The target is a thermonuclease family protein from Paracoccaceae.

Target sequence: MARAEEAPILEARVSKVLDGDTFTLSGESRRIRVWGLDAPEWNHQGGSTATSALRNLISGKHLHCAVLDADRYGRLVAQCLLPNGRDIAAEMIRSGTATEYCRYSGGYYGTC

Starting antibody Fv, with each chain numbered sequentially: VH: QVQLVQSGAEVKKPGASVKVSCKASGYLFTFGFMHWVRQAPGQGLEWIGKIYPGNGETHFNQKFEDRATLTVDRSTSTVYMELSSLRSEDTAVYYCAKELVGVLRYWGQGTTVTVSS VL: DIQMTQSPSSLSASVGDRVTITCRTSGNVYNALAWYQQKPGKAPKLLIYNAKKLRDAVPSRFSGSGSGTDYTLTISSLQPEDFATYYCQHYYSQSLTFGGGTKVEIK

Folding the sequences together gives this model.
């Protein structure tokens, strides 16, 4: 099946933050996985901190997400921007609450 | 559909500056970095640097750090590259290229800059 | 800084030939590697990204392979429109480096 020439852009309000790298958007049934970001699971060390940081960063906000892939769990893997144009993965990495997923990002955020 | 349109050709004297514009159309302008790449006559591609339109973050090839300036105007979806203290070796075609997560997917048409005494 | 060595710098081939171009990196780039085609007077055109993924609308005779520090672009059966210069490029980390280019000429 031919892929789209450009990445689809989802534009919607955040409805729920599930953990430090996964959330949902209004009107989208599939979960959004933040591209290039690796956060501890909610039930592991650092997980509640990463989840709280993502929630503080994006809750209630209107995001633009470029869908780059879908993973084996049916999540949309996306690069997402805050209304001011800042990349949410970059913000989470800079704050130290999550790390760059280097195998996936190829060092895109510069912390590998 | 992303389209990048660059400003026209420039002729400059050594020691002058040049400012090349790259206007983007399409909803992907704020995603990822805008890059600048040049190509001297008969030579390969040389990366100059990149700017993130979302926050103004820049990265440069060390060779150009002292002379290159990248700026963005979000209201017009335009990125500018300024190169100062021009030398004859700076004669080249200058391209803007828009990445999608590191990959230079969209390219401008190129702007010829000629530096001659 | 990761350095790129692209070989050969030029080659001559006939229509129908299988063409192989290599790109070696000084450190692992974890498949953050792209291939571009450039014809005279034109901007480069993306062919392959993530080492092996073909961009939409690029003919299937183009393929990418390799991993780690050794990457290859292959044209399985060269066509007249494929005579061009080819560049590899890594996008690992915050820097970007192009290979020196490979000019593919008609024999």
């Amino acid at each position: 099946m031919a892929r789209a020439e450009e990445a689809p852009i989802l534009e919607a309000r955040v409805s729920k933050v599930l953990d430090g790298d996964t959330f949902t958007l209004s009107g989208e049934s599939r979960r959004i996985r933040v591209w290039g970001l690796d956060a501890p699971e909610w039930n592991h060390q650092g997980g509640s901190t990463a989840t709280s940081a993502l929630r503080n960063l994006i809750s209630g906000k209107h995001l633009h997400c470029a869908v780059l892939d879908a993973d084996r769990y049916g999540r949309l893997v996306a690069q997402c921007l805050l209304p001011n144009g800042r990349d949410i993965a970059a913000e989470m990495i800079r704050s130290g609450t999550a790390t760059e997923y280097c195998r996936y990002s190829g060092g895109y955020y510069g912390t590998c | 559909q992303v389209q990048l349109v660059q400003s026209g050709a420039e002729v400059k004297k050594p020691g002058a500056s040049v400012k090349v514009s790259c206007k983007a159309s399409g909803y992907l302008f704020t995603f990822g970095f805008m890059h600048w790449v040049r190509q001297a006559p008969g030579q390969g591609l040389e990366w100059i640097g990149k700017i993130y339109p979302g926050n103004g973050e820049t990265h440069f090839n060390q060779k150009f750090e002292d002379r290159a300036t990248l700026t963005v105007d979000r209201s017009t979806s335009t990125v500018y590259m300024e190169l100062s203290s021009l030398r004859s070796e700076d004669t080249a075609v200058y391209y803007c290229a828009k990445e999608l997560v590191g990959v230079l997917r969209y390219w401008g048409q190129g702007t010829t800059v000629t530096v001659s005494s | 800084d990761i350095q790129m060595t692209q070989s050969p710098s030029s080659l001559s081939a006939s229509v129908g030939d299988r063409v192989t171009i290599t790109c070696r990196t000084s450190g692992n780039v974890y498949n953050a590697l792209a291939w571009y085609q450039q014809k005279p007077g034109k901007a480069p055109k993306l062919l392959i990204y993530n080492a092996k993924k073909l961009r939409d609308a690029v003919p299937s005779r183009f393929s990418g392979s390799g991993s780690g520090t050794d990457y290859t672009l292959t044209i399985s059966s060269l066509q007249p429109e494929d005579f061009a210069t080819y560049y590899c490029q890594h996008y690992y980390s915050q820097s970007l480096t192009f290979g020196g280019g490979t000019k593919v000429e008609i024999k």

All structures and binding effects described here are computed, not measured.

Trial 1 changes heavy tyrosine 52 to histidine, heavy leucine 100 to valine and light tyrosine 49 to glutamate. The variant is dropped, with far weaker predicted binding. In the parent, heavy Leu100 packs against target Leu68, while the two tyrosines make little contact. Valine may be too short to preserve that packing, but the variant has no reliable pose in which to check.

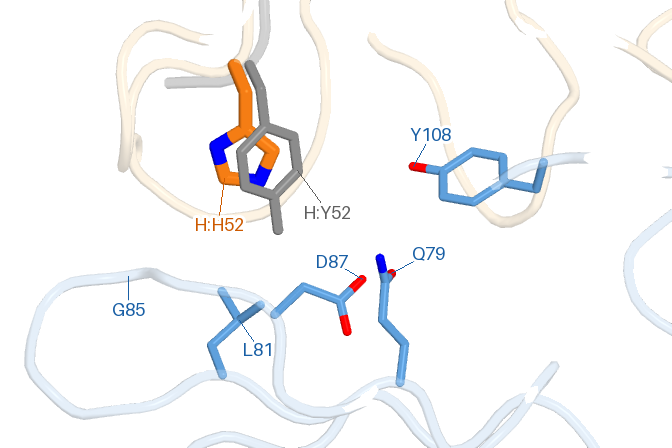
Heavy tyrosine 52 to histidine, overlaid on the parent's pose near target Leu81, Gly85 and Asp87, with the old side chain gray, the new one orange and target residues blue. Here and below, any dashes link polar atoms that lie close in one sampled model; only those that persist from model to model count as bonds in the text.

Trial 2 changes heavy tyrosine 27 to tryptophan, heavy glycine 32 to valine and light aspartate 56 to tyrosine. Predicted recognition of the target is much poorer. In the parent, heavy Tyr27 rests on target Ile9, heavy Gly32 grazes target Gln79 and Tyr108, and light Asp56 lies against target Arg3. Every substitution adds bulk, so crowding is plausible, although the variant cannot be placed with confidence.

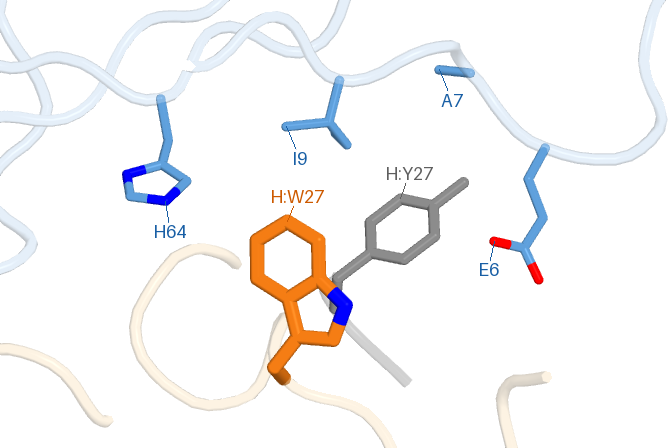
Heavy tyrosine 27 to tryptophan, overlaid on the parent's pose near target Ile9 and His64.

Trial 3 pairs heavy tyrosine 27 to tryptophan with light serine 93 to threonine. Affinity is expected to decrease. Tryptophan keeps the packing on target Ile9, but threonine loses the main-chain hydrogen bond between light Ser93 and target Gly106. Neighboring light Gln94 also lets go of target Tyr109 and Gly110. A new salt bridge from light Lys53 to target Asp69 apparently does not compensate.

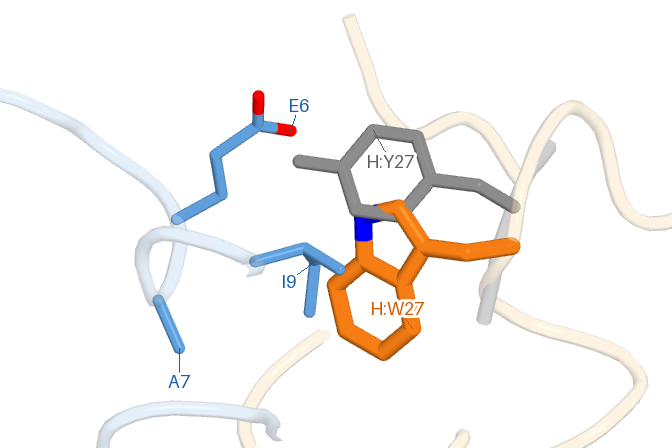
Heavy tyrosine 27 to tryptophan, beside target Glu6, Ala7 and Ile9.

Trial 4 changes heavy threonine 30 to leucine and heavy valine 101 to alanine. This variant is predicted to bind better and becomes the parent. Heavy residue 30 only brushes target Leu81 in either form. Heavy Ala101 retains valine's packing on target Trp35 and Leu68 and adds a backbone hydrogen bond to target Gln79, perhaps because a smaller side chain lets the loop settle closer. The light Lys53 bridge and light Gln94 losses of trial 3 recur, so the new bond is the likelier explanation, though neither substitution is tested alone.

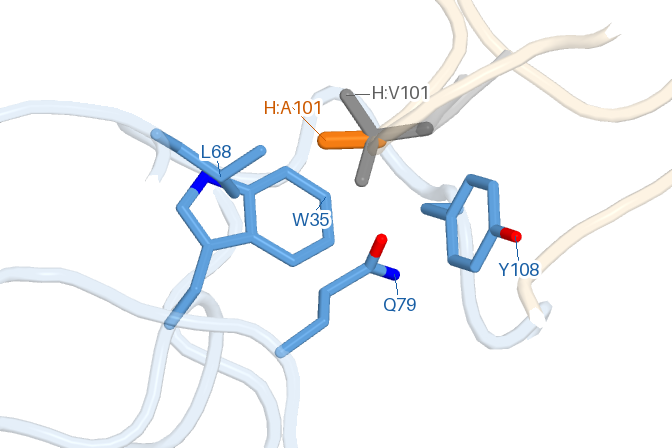
Heavy valine 101 to alanine, among target Trp35, Leu68 and Gln79.

Trial 5 changes heavy tyrosine 27 to asparagine, heavy glycine 102 to arginine and light tyrosine 49 to asparagine. Modelled recognition is far poorer. Heavy Arg102 reaches target Trp35, Ser105 and Tyr108, but the hydrogen bonds from heavy Ala101 to target Gln79 and from light Gln94 to the target Tyr108 backbone disappear. The long side chain may make its contacts by displacing its neighbors. Heavy residue 27 also gives up its packing, which in this parent is on target His64.

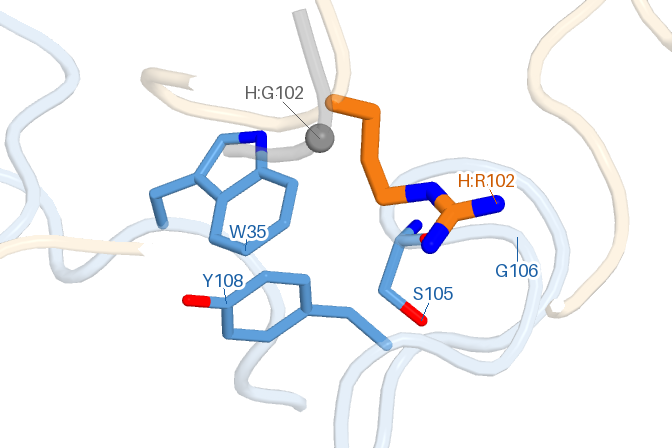
Heavy glycine 102 to arginine, near target Trp35, Ser105 and Tyr108.

Trial 6 changes heavy leucine 30 to tyrosine, heavy glutamate 99 to tyrosine and light aspartate 56 to glycine. Predicted affinity falls sharply. Heavy Tyr99 still packs on target Tyr108 but lacks the hydrogen bond that glutamate makes there, and light Gln94 loses its bond to the same residue. Glycine removes a like-charge pairing between light Asp56 and target Glu5, but also their packing and backbone hydrogen bond.

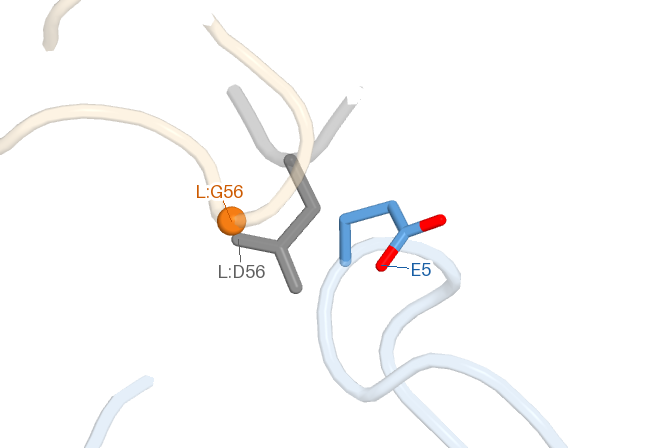
Light aspartate 56 to glycine, beside target Glu5.

Trial 7 changes heavy tyrosine 52 to histidine, heavy glutamate 99 to isoleucine and light lysine 53 to serine. The variant is set aside, with much worse predicted binding and no dependable pose. Isoleucine cannot reproduce the side-chain hydrogen bonding of heavy Glu99 with target Tyr108, and serine cannot form a salt bridge with target Asp69. Either loss could matter.

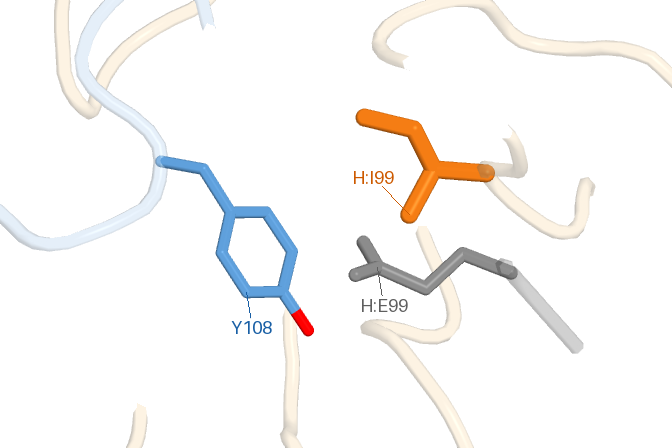
Heavy glutamate 99 to isoleucine, shown with target Tyr108.

Trial 8 changes heavy tyrosine 27 to serine and heavy phenylalanine 31 to leucine. Computed recognition is poorer. Heavy Phe31 spreads across target Ile9, His64, Cys65, Ala66, Gln79 and Leu81, whereas leucine reaches only the last three. Heavy Ser27 also leaves target His64 largely uncovered. This mostly nonpolar strand surface seems to need the breadth of a ring.

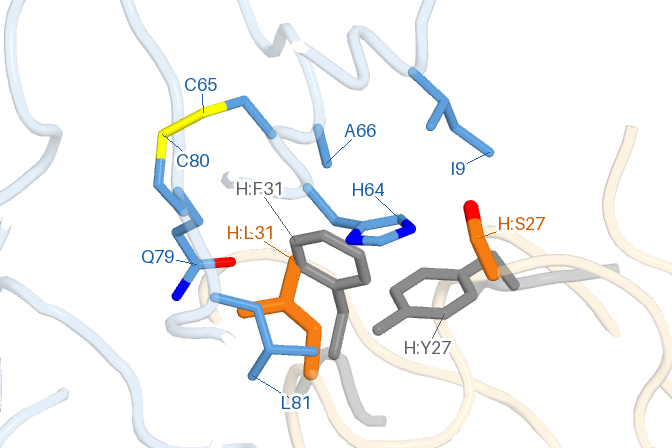
Heavy phenylalanine 31 to leucine and tyrosine 27 to serine, near target Ile9, His64, Ala66 and Leu81.

Trial 9 changes heavy leucine 100 to proline, light tyrosine 49 to aspartate and light tyrosine 92 to glutamate. Affinity is expected to drop steeply. No trustworthy pose emerges, so explanations are tentative. Proline constrains the loop and removes the leucine lying on target Ala66 and Leu68. Light Glu92 replaces a ring resting on target Gly106, and light Asp49 may put negative charge near target Asp69.

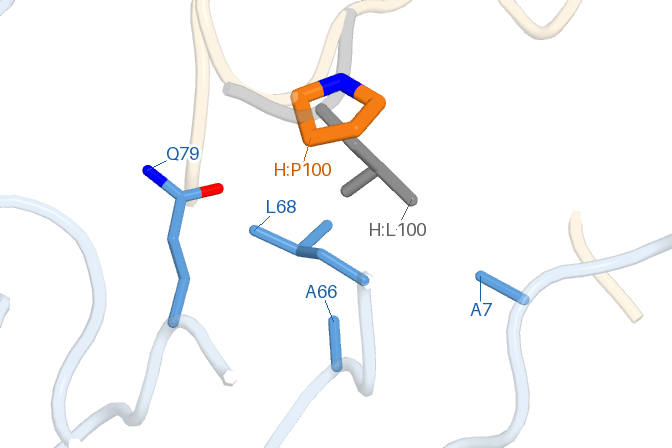
Heavy leucine 100 to proline, overlaid on the parent's pose near target Ala66 and Leu68.

Trial 10 changes heavy glycine 102 to serine, heavy arginine 105 to leucine and light aspartate 56 to glutamate. The variant is discarded, being predicted to bind far worse. Heavy Ser102 gains contacts with target Trp35 and Ser105, but heavy Leu100 slips off target Leu68, heavy Leu28 leaves target Ile9, and light residue 56 loses target Glu5. As in trial 5, new contacts at heavy position 102 accompany losses elsewhere.

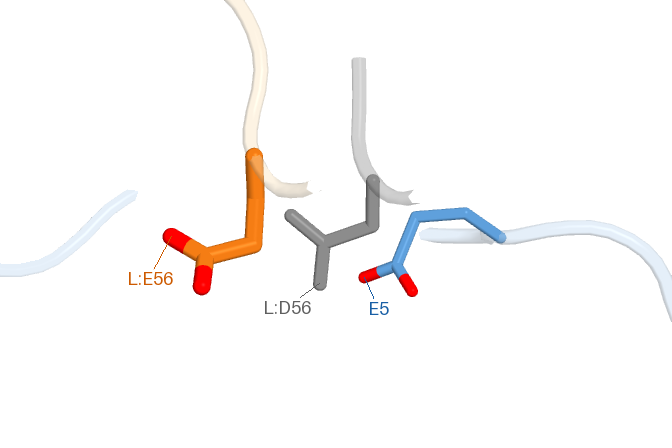
Light aspartate 56 to glutamate, near target Glu5.

Trial 11 changes heavy leucine 28 to tyrosine and heavy leucine 100 to methionine. Predicted recognition is weaker. Heavy Tyr28 trades packing on target Ile9 for His64 and Leu81. Heavy Met100 only skims target Ala66 and Leu68, and adjacent heavy Ala101 loses its bond to target Gln79. Leucine's branched shape may seat this loop better than a flexible chain does.

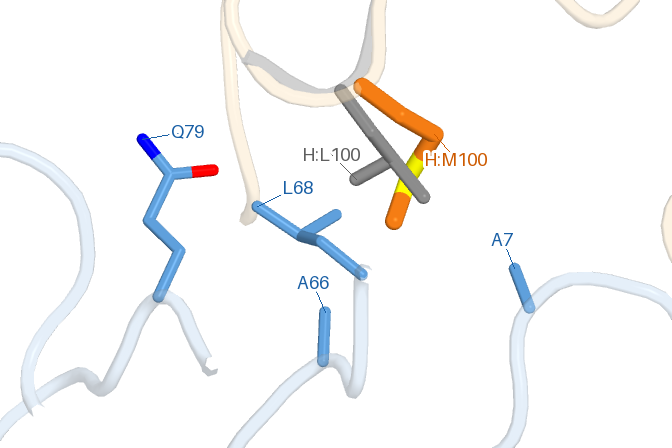
Heavy leucine 100 to methionine, near target Ala66, Leu68 and Gln79.

Trial 12 changes heavy alanine 101 to serine and light tyrosine 92 to phenylalanine. Computed affinity decreases greatly. Light Phe92 still packs on target Gly106. Heavy Ser101 hydrogen bonds to target Gln79 and touches target Trp35, but no longer packs on target Leu68. A hydroxyl may suit this hydrophobic spot poorly, though such modest contact changes do not fully explain so large a decline.

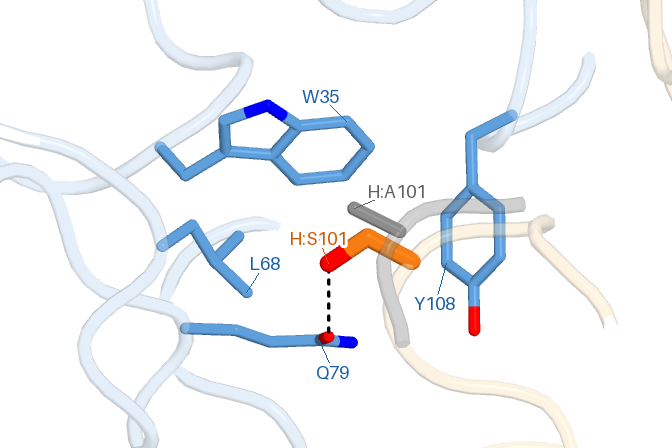
Heavy alanine 101 to serine, among target Trp35, Leu68 and Gln79.

Trial 13 changes heavy phenylalanine 31 to serine, heavy glutamate 99 to isoleucine and heavy tyrosine 106 to histidine. The variant is dropped, with far weaker modelled binding and an uncertain pose. It removes the ring covering the target's strands, the carboxylate bonded to target Tyr108 and the tyrosine lying on target Glu6. Their separate costs cannot be distinguished.

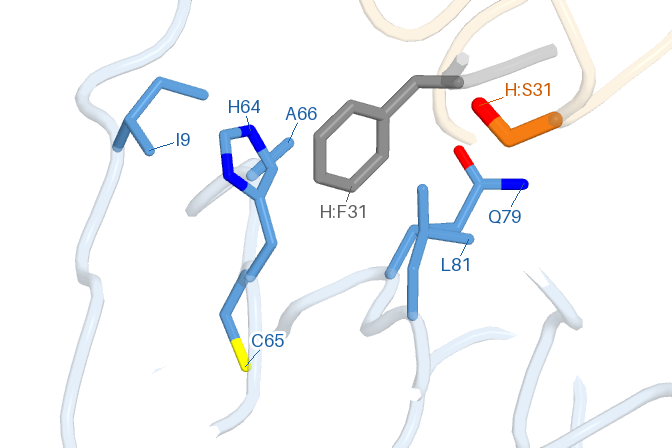
Heavy phenylalanine 31 to serine, shown with target Ile9, His64, Ala66 and Leu81.

Trial 14 changes heavy glutamate 99 to aspartate, heavy leucine 104 to methionine and light tyrosine 49 to arginine. Predicted recognition improves, and this variant becomes the parent. Where tyrosine only grazes target Leu68, light Arg49 hydrogen bonds to its backbone and forms a salt bridge with target Asp69. Heavy Asp99 preserves the bond and packing with target Tyr108, and heavy residue 104 has no steady contact before or after. Charge complementarity is the likeliest source of the gain, consistent with the poor showing of variants carrying glutamate, aspartate or asparagine at light position 49.

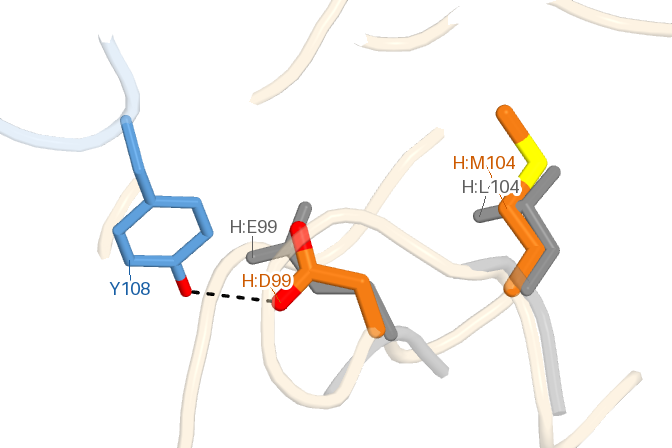
Heavy glutamate 99 to aspartate and leucine 104 to methionine, shown with target Tyr108.

Trial 15 changes heavy tyrosine 27 to threonine, heavy tyrosine 52 to asparagine and light serine 93 to histidine. Affinity is expected to increase, and all three are kept. Light His93 retains the main-chain bond to target Gly106. Heavy Thr27 gives up packing on target His64, heavy Asn52 makes no lasting contact, and heavy Asp99 keeps its bond to target Tyr108 but loses the packing. The contacts do not explain the improvement. They do suggest that neither tyrosine is essential.

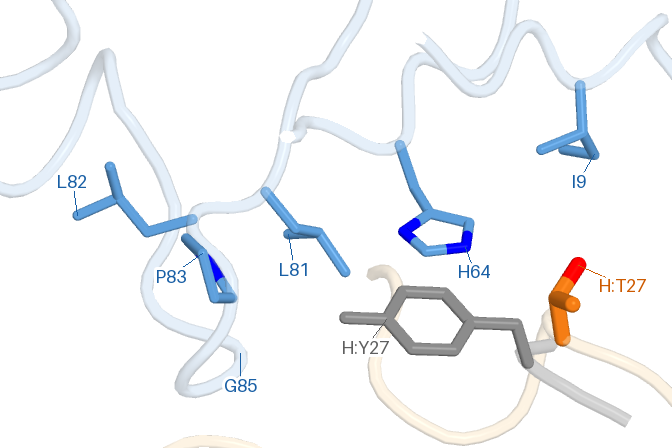
Heavy tyrosine 27 to threonine, near target Ile9 and His64.

The best design combines the substitutions of trials 4, 14 and 15. It has a confidently modelled interface and is predicted to bind far better than the starting antibody.

Final sequence: VH: QVQLVQSGAEVKKPGASVKVSCKASGTLFLFGFMHWVRQAPGQGLEWIGKINPGNGETHFNQKFEDRATLTVDRSTSTVYMELSSLRSEDTAVYYCAKDLAGVMRYWGQGTTVTVSS VL: DIQMTQSPSSLSASVGDRVTITCRTSGNVYNALAWYQQKPGKAPKLLIRNAKKLRDAVPSRFSGSGSGTDYTLTISSLQPEDFATYYCQHYYHQSLTFGGGTKVEIK

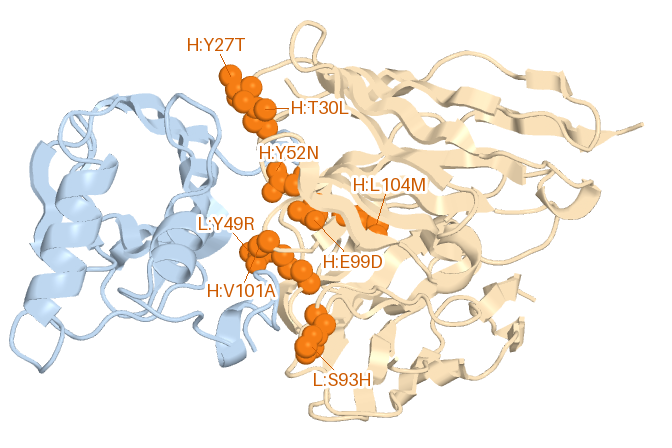
The final complex, with the target pale blue, the antibody pale orange and side chains that differ from the start as orange spheres.

The predictions favor a binder that covers the target's strands with well-fitted nonpolar side chains: phenylalanine at heavy 31 across the surface from target Ile9 to Leu81, leucine at heavy 28 on target Ile9, and leucine at heavy 100 on target Ala66 and Leu68. Heavy 101 is best small and nonpolar, touching target Trp35 and Leu68 while its backbone bonds to target Gln79.

Around this core, they favor an acid at heavy 99 for target Tyr108, and positive charges at light 49 and 53 for target Asp69 and at light 55 for target Glu5. Light residues 92 to 94 should keep their packing and backbone hydrogen bonds along the target loop from Gly106 to Gly110. The changes to avoid, judged only from combined substitutions, are shrinking heavy Phe31, replacing heavy Leu100 or Gly102, making heavy 101 polar, removing the acid at heavy 99 and placing an acid at light 49.